The target is a PAAR domain-containing protein from Burkholderia contaminans.

Target sequence: MQDIVCEGDMTDHGGVVMQGFANSDLNGRKIAGLGHLVSCPKCKGVFPIAEGSPSYDIDGVPVALHNMKTSCGASLIAGGSHGSVG

Starting binder sequence: GDEELSDEQLEKMSKNFKEMAKNMKKQAKEQIEELLKEPGGREQAEKVAKAFSETFRIMARWFARRLLRRRRALRRRRG

Backbone model:
């Protein structure tokens, strides 16, 4: 079971998913997919998501899931809005 | 069928991939242009270009796979 990644979720490189599907959201946050952009301070740039679900797509674009990779090698962390670290 | 696409769905998917490819090319270009303004930025610009190019190829393969599944499904339905 893998959780869906949304705009605003973070990566293990300290990056943030900056983009998602315009008309598809999960609890008010846009769902992210293959090719959507992710900031990456470690890799000093903005890089697209490079993996997607084989089973779930939105208009032909695979949805991004937890632990999938960006093109800079970062791992996506689904549900960053649920994790509060003081 | 879990792999069949209507003509409308295929056109929508194709339009979506074209729009995403356009946006990715624009983002890569903007980043590369900014990086090349800085000393030592060429190496990073090459990394950005490579990352976007490989991701675009991955996206194109997903699109091609959906097309192949549709053509295969149509052949099976006709006999």
């Amino acid at each position: 079971m893998q959780d869906i990644v949304c705009e605003g979720d973070m990566t293990d490189h300290g990056g943030v998913v900056m983009q998602g599907f315009a008309n598809s959201d999960l609890n008010g946050r846009k769902i992210a997919g293959l090719g959507h952009l992710v900031s990456c301070p470690k890799c000093k740039g903005v890089f697209p998501i490079a993996e997607g679900s084989p089973s779930y797509d939105i208009d032909g674009v695979p949805v991004a899931l937890h632990n999938m990779k960006t093109s800079c090698g970062a791992s996506l962390i689904a549900g960053g809005s649920h994790g509060s670290v003081g | 069928g879990d792999e069949e696409l209507s003509d409308e769905q295929l056109e929508k998917m194709s339009k979506n991939f074209k729009e995403m490819a356009k946006n990715m090319k624009k983002q890569a270009k903007e980043q590369i242009e900014e990086l090349l303004k800085e000393p030592g930025g060429r190496e990073q610009a090459e990394k950005v270009a490579k990352a976007f190019s490989e991701t675009f190829r991955i996206m194109a393969r997903w699109f091609a796979r959906r097309l192949l599944r549709r053509r295969r499904a149509l052949r099976r339905r006709r006999g």

All structures and binding outcomes here are computed predictions, not measurements.

## Trial 1: Positions 51 and 55

The predicted effect of A51H and T55N on binding is a large reduction from the starting design, which remains the running best. Both side chains sit on the binder's second helix. H51 keeps alanine's contacts with target F47 and S71, and N55 keeps threonine's with target P48. They even add hydrogen bonds to the target backbone, at S71 and I49 respectively, so the contacts don't explain the loss. Burying more polar groups may cost more than those bonds repay.

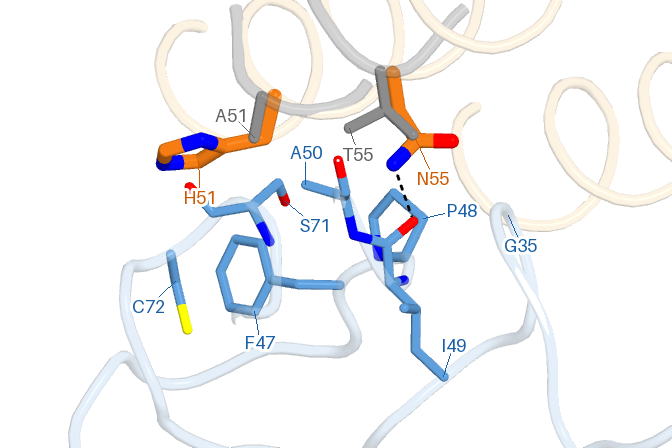
T55N and A51H near target F47, P48, I49 and S71, with old side chains gray, new ones orange and target residues blue. Dashes in these pictures mark polar contacts in a single prediction; the text goes by what most predictions agree on, which may be fewer bonds.

## Trial 2: Positions 31 and 51

With Q31F and A51K, predicted affinity is severely compromised. Q31, on the first helix, hydrogen-bonds to the backbone of target V46, which phenylalanine's side chain cannot do. Lysine puts a long, charged group where alanine lay against target F47. The variant has no reliable placement on the target, so these explanations remain guesses.

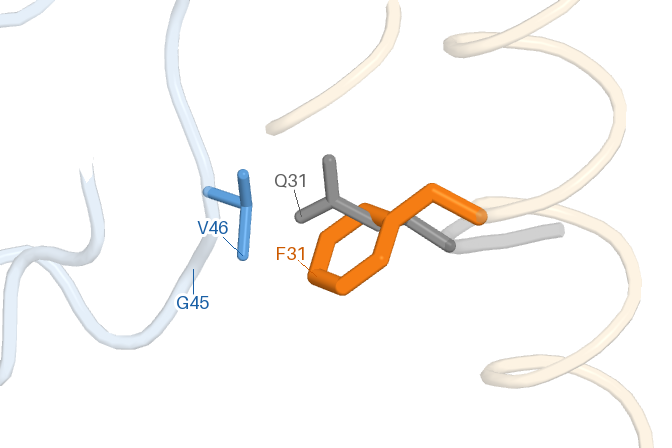
Q31F beside target G45 and V46.

## Trial 3: Positions 51 and 52

The binder bearing A51L and F52L is predicted to fall far short of the running best. F52 spreads its ring across target L37, V46, F47 and P48. Leucine is hydrophobic too, but lacks that broad, flat face, and at position 51 it adds bulk. Again, no convincing complex emerges.

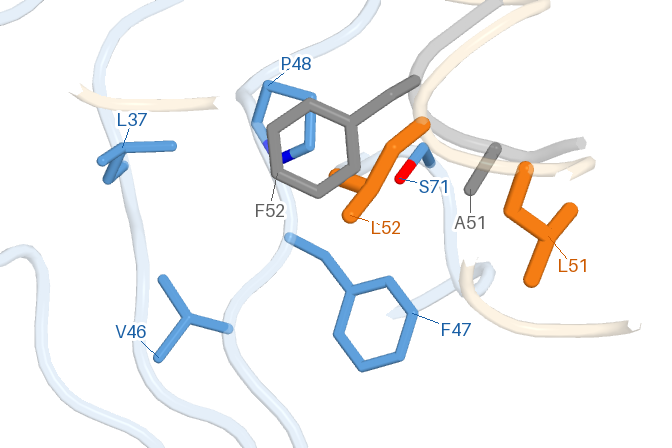
F52L and A51L with target L37, V46, F47, P48 and S71.

## Trial 4: Positions 31 and 52

What Q31E and F52L do, basically, is cut predicted binding sharply. Glutamate has glutamine's shape but no hydrogen to donate to the backbone of target V46, and the binder's ring at 52 is gone again. The docking is uncertain, and either change could be responsible.

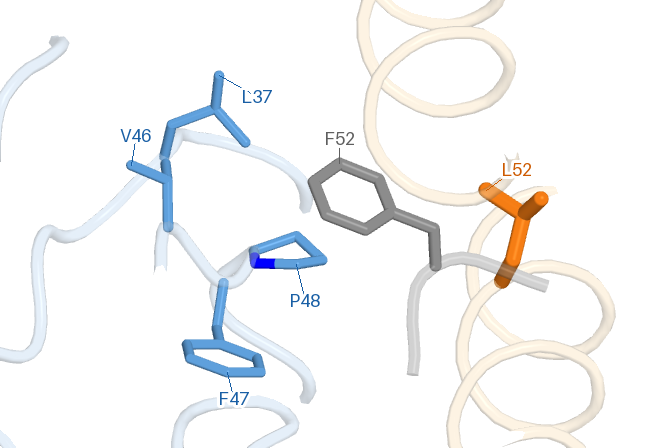
F52L against target L37, V46, F47 and P48.

## Trial 5: Positions 21 and 52

For A21V with F52Y, the computed verdict is a gain, and both changes enter the running best. Tyrosine preserves the packing on target L37, V46, F47 and P48 and adds a hydrogen bond to the V46 backbone. That suits a strand offering both hydrophobic side chains and an available backbone partner. Binder residue 21 has no consistent target contact as either alanine or valine, so tyrosine is the likelier contributor, though this pair cannot prove it.

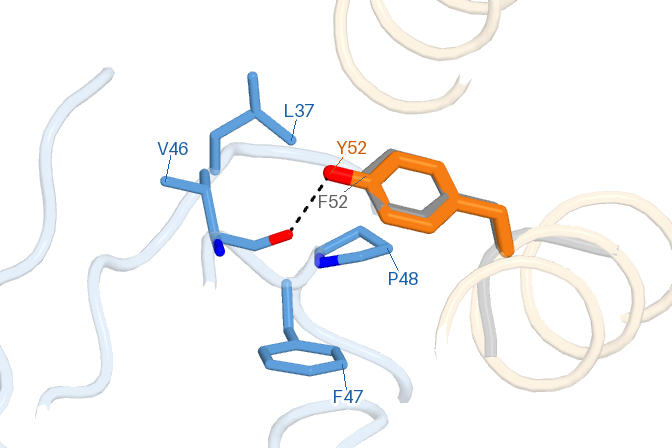
F52Y among target L37, V46, F47 and P48.

## Trial 6: Positions 13 and 52

With M13L and Y52L, the modelled complex weakens greatly. M13, on the first helix, had rested against target D59 and G60, but the variant cannot be placed with confidence. Leucine at 52 offers neither ring nor hydroxyl, and its recurrence in failing pairs makes it the main suspect.

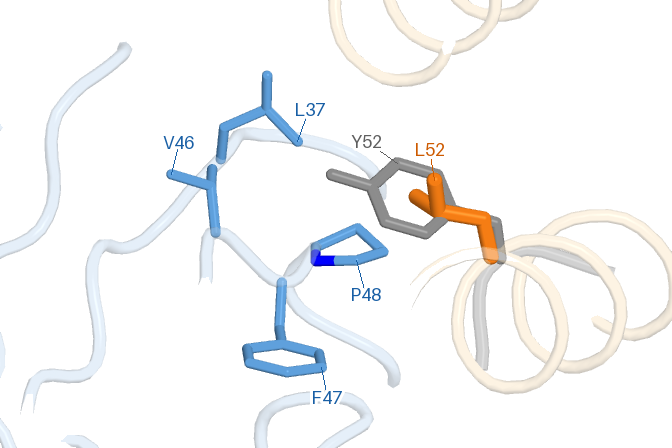
Y52L beside target L37, V46, F47 and P48.

## Trial 7: Positions 55 and 59

The expected effect of T55F and M59G is a large drop in binding. F55 extends beyond target P48 to reach L34, G35, I49 and A50, while glycine gives up methionine's packing on L34 and G35. Binder I58 and W62 also lose target L34, and M20 loses target V61, although new contacts appear at target D59 and G52. The ring may disturb the fit around L34, or glycine may loosen the helix.

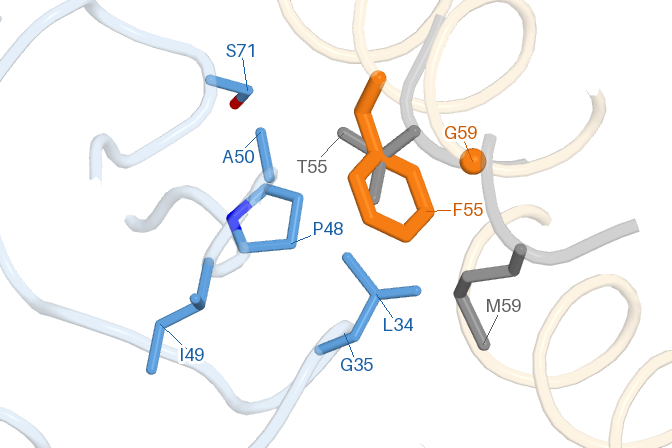
T55F and M59G near target L34, G35, P48, I49 and A50.

## Trial 8: Positions 31 and 51

For Q31H with A51S, predicted affinity is much poorer. Histidine may not reproduce glutamine's reach to the backbone of target V46, and serine brings a hydroxyl toward target F47. Serine is small, so bulk alone is unlikely to explain every loss involving binder position 51. With no trustworthy binding geometry, the cause stays open.

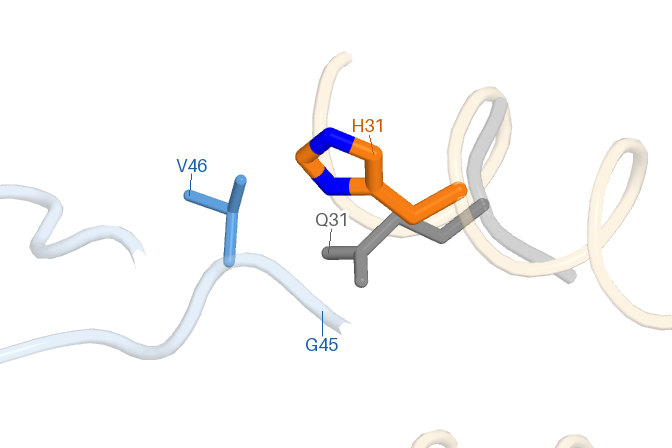
Q31H near target G45 and V46, with the variant laid onto the earlier design's pose.

## Trial 9: Positions 52 and 59

The binder carrying Y52I and M59L badly underperforms the running best in the prediction. Isoleucine touches only target P48, giving up L37, V46, F47 and the backbone hydrogen bond. Binder L59 keeps target L34 but misses G35. Both replacements are hydrophobic, which suggests that this surface also demands the right shape and reach.

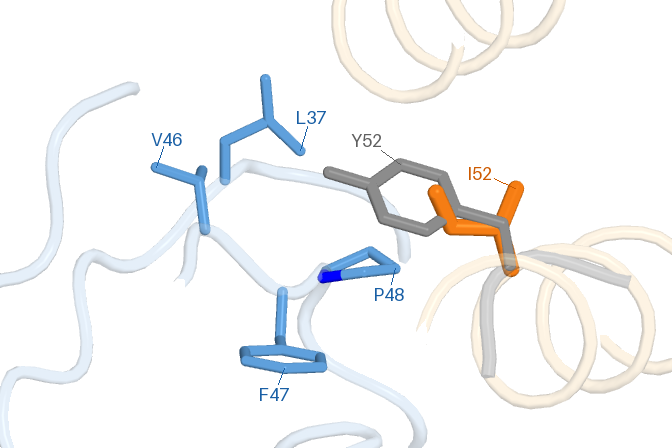
Y52I with target L37, V46, F47 and P48.

## Trial 10: Positions 13 and 52

Together, M13R and Y52D greatly reduce predicted binding. Arginine keeps methionine's contacts with target D59 and G60, but forms no salt bridge. Aspartate at 52, short and charged, is a poor match for the hydrophobic patch and makes no lasting contact. Binder A51 also loses target F47, and M24 loses target G35, so the disruption appears to spread to both helices.

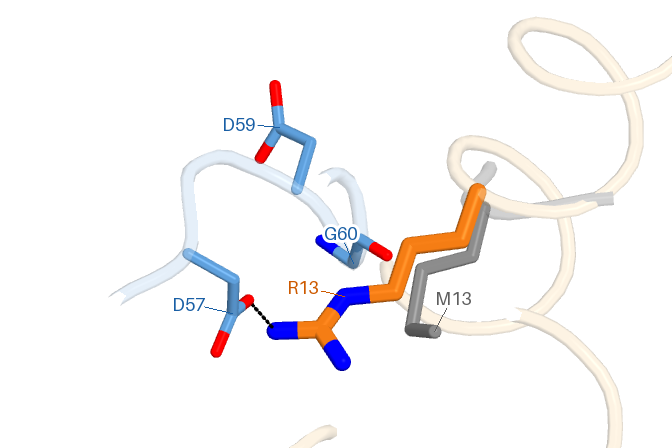
M13R near target D57, D59 and G60.

## Trial 11: Positions 52 and 58

For Y52G with I58A, the computed verdict is a heavy loss. Glycine removes the side chain covering target L37, V46, F47 and P48, and alanine trims one that lay against target L34. No dependable complex is found, plausibly because the second helix has shed so much hydrophobic surface.

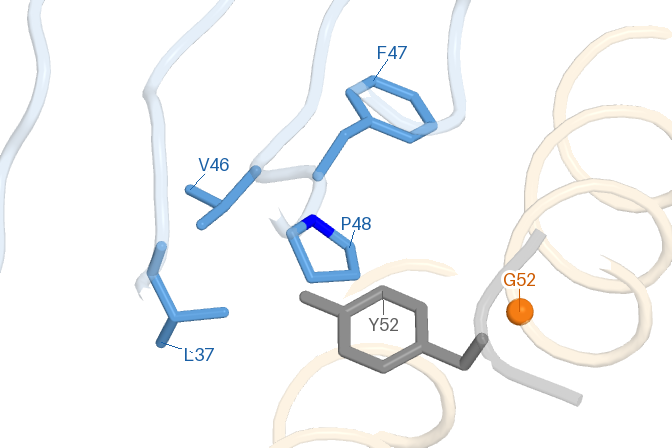
Y52G opposite target L37, V46, F47 and P48.

## Trial 12: Positions 17 and 20

Owing to F17Y and M20I, the modelled complex strengthens, and both changes join the running best. F17 had no persistent target contact, whereas tyrosine lies against target G60 and V61 and hydrogen-bonds to the G60 backbone. Isoleucine keeps methionine's contacts with target G35 and V61 and adds H36. Nearby, binder N16 gains contacts with target D59 and V61 and a hydrogen bond to the backbone of target I58. The first helix seems better seated against this loop, though the credit belongs to the pair.

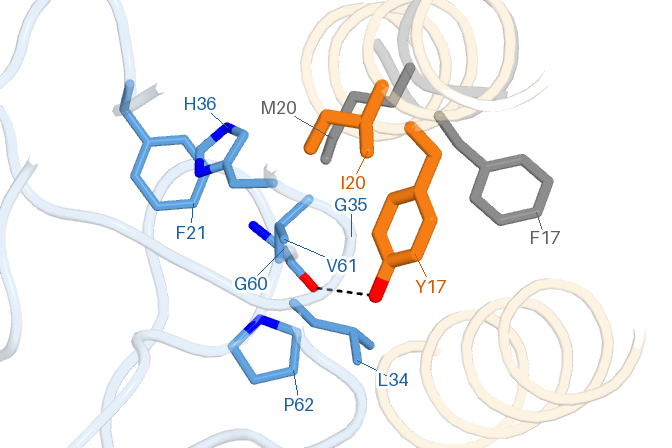
M20I and F17Y beside target G35, H36, G60 and V61.

## Trial 13: Positions 27 and 52

The effect of Q27E and Y52F, judged against the running best, is a reduction in predicted binding. Binder E27 touches target L37 and V46 just as glutamine did. Phenylalanine keeps the ring's packing but loses the hydrogen bond to the V46 backbone, and binder R66 stops packing against target G60. The drop is milder than in the trials that remove the ring, consistent with packing doing much of the work.

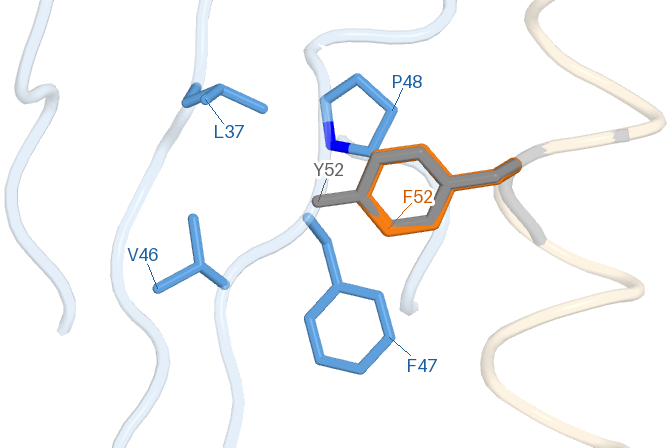
Y52F against target L37, V46, F47 and P48.

## Trial 14: Positions 52 and 66

With Y52L and R66Y, expected affinity falls steeply. L52 has no sustained contact with the target. Further along the second helix, R66 had formed a salt bridge with target D57 and a hydrogen bond to the G60 backbone, while tyrosine merely rests against G60. Both ends of this stretch of helix lose interactions, so the cost cannot be divided.

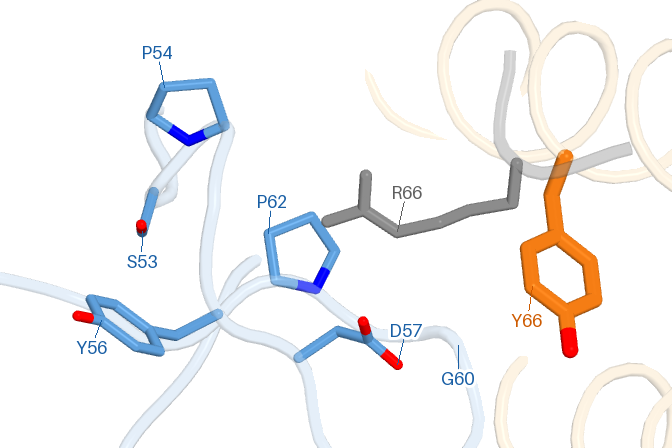
R66Y near target P54, D57, G60 and P62.

## Trial 15: Positions 27 and 66

The binder bearing Q27E and R66K is predicted to perform about like the running best, and neither change is kept. E27 again preserves the contacts with target L37 and V46. K66 only grazes target D57, so arginine's salt bridge and hydrogen bond appear dispensable here. Unless the two changes offset each other, Q27E is tolerated, which points to the missing hydroxyl at 52 as the trouble in trial 13.

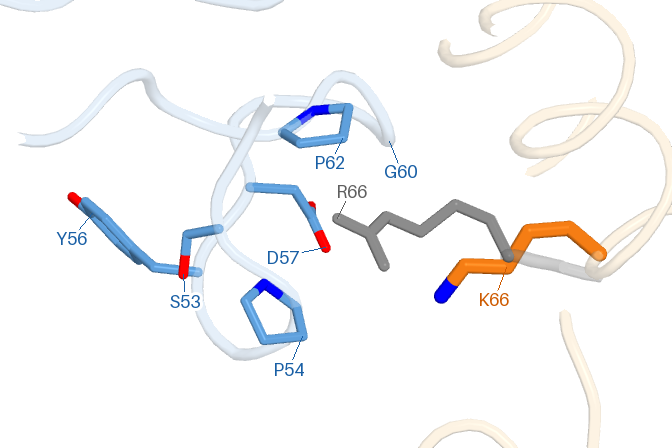
R66K near target P54, D57, G60 and P62.

## Trial 16: Positions 20 and 66

What I20S and R66G do is lower predicted binding drastically. Serine loses target G35 and H36 and hardly reaches V61, and binder N16 loses its hold on target I58, D59 and V61. Glycine at 66 makes no regular contact. Since lysine was tolerated there with little contact, the lost packing at 20 is the likelier cause, although glycine could also destabilize the helix.

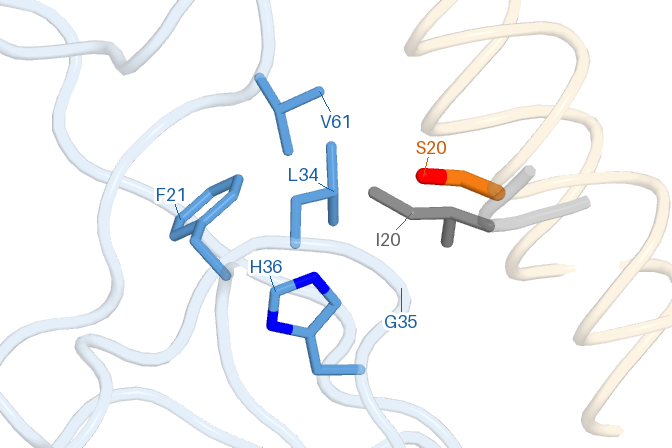
I20S beside target G35, H36 and V61.

## Trial 17: Positions 13 and 24

For M13N with M24Y, the predicted verdict is a large loss. Binder N13 keeps target D59 but loses G60, and Y24 keeps target P48 but loses G35. Although binder T55 picks up target A50, K12 loses target D59, N16 loses V61, and Y17 loses its hydrogen bond to G60. A shorter side chain at 13 and a bulkier one at 24 may together shift the first helix.

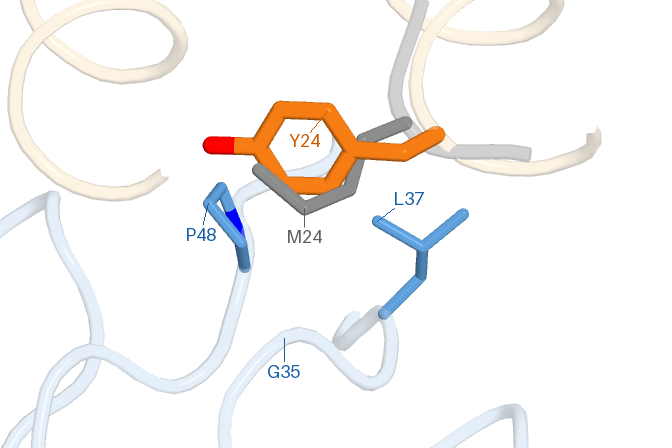
M24Y with target G35, L37 and P48.

## The final design

The best design overall comes from trial 12. It carries F17Y, M20I, A21V and F52Y, and is predicted to bind far better than the start, with a confidently modelled interface.

Final binder sequence: GDEELSDEQLEKMSKNYKEIVKNMKKQAKEQIEELLKEPGGREQAEKVAKAYSETFRIMARWFARRLLRRRRALRRRRG

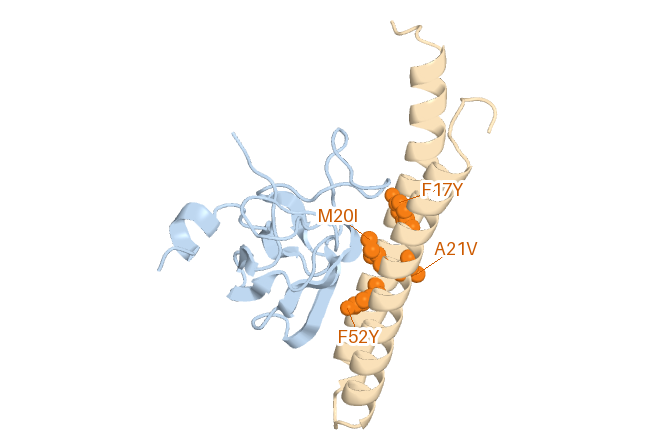
The whole final complex, with the target pale blue, the binder pale orange and the side chains that differ from the start as orange spheres.

## What this target wants

Most clearly, the predictions favor an aromatic ring at binder position 52, covering target L37, V46, F47 and P48. Tyrosine does best, probably because it also bonds to the V46 backbone. Every variant with an aliphatic residue, aspartate or glycine there fares far worse.

On the first helix, they favor Y17 and hydrophobic I20 together against the target's G60–V61 loop, supported by N16, with methionines retained at 13 and 24. On the second, hydrophobic I58, M59 and W62 cover target L34. Q31, which bonds to the target V46 backbone, and the compact A51 and T55 are best left alone, though they were only changed in pairs. Positions 27 and 66 look more forgiving, accepting glutamate and lysine together.

The predictions argue against shrinking the central hydrophobic side chains or putting glycine into the contact helix. Added hydrogen bonds are no guarantee either: the favored ones come from tyrosines that also pack against the target.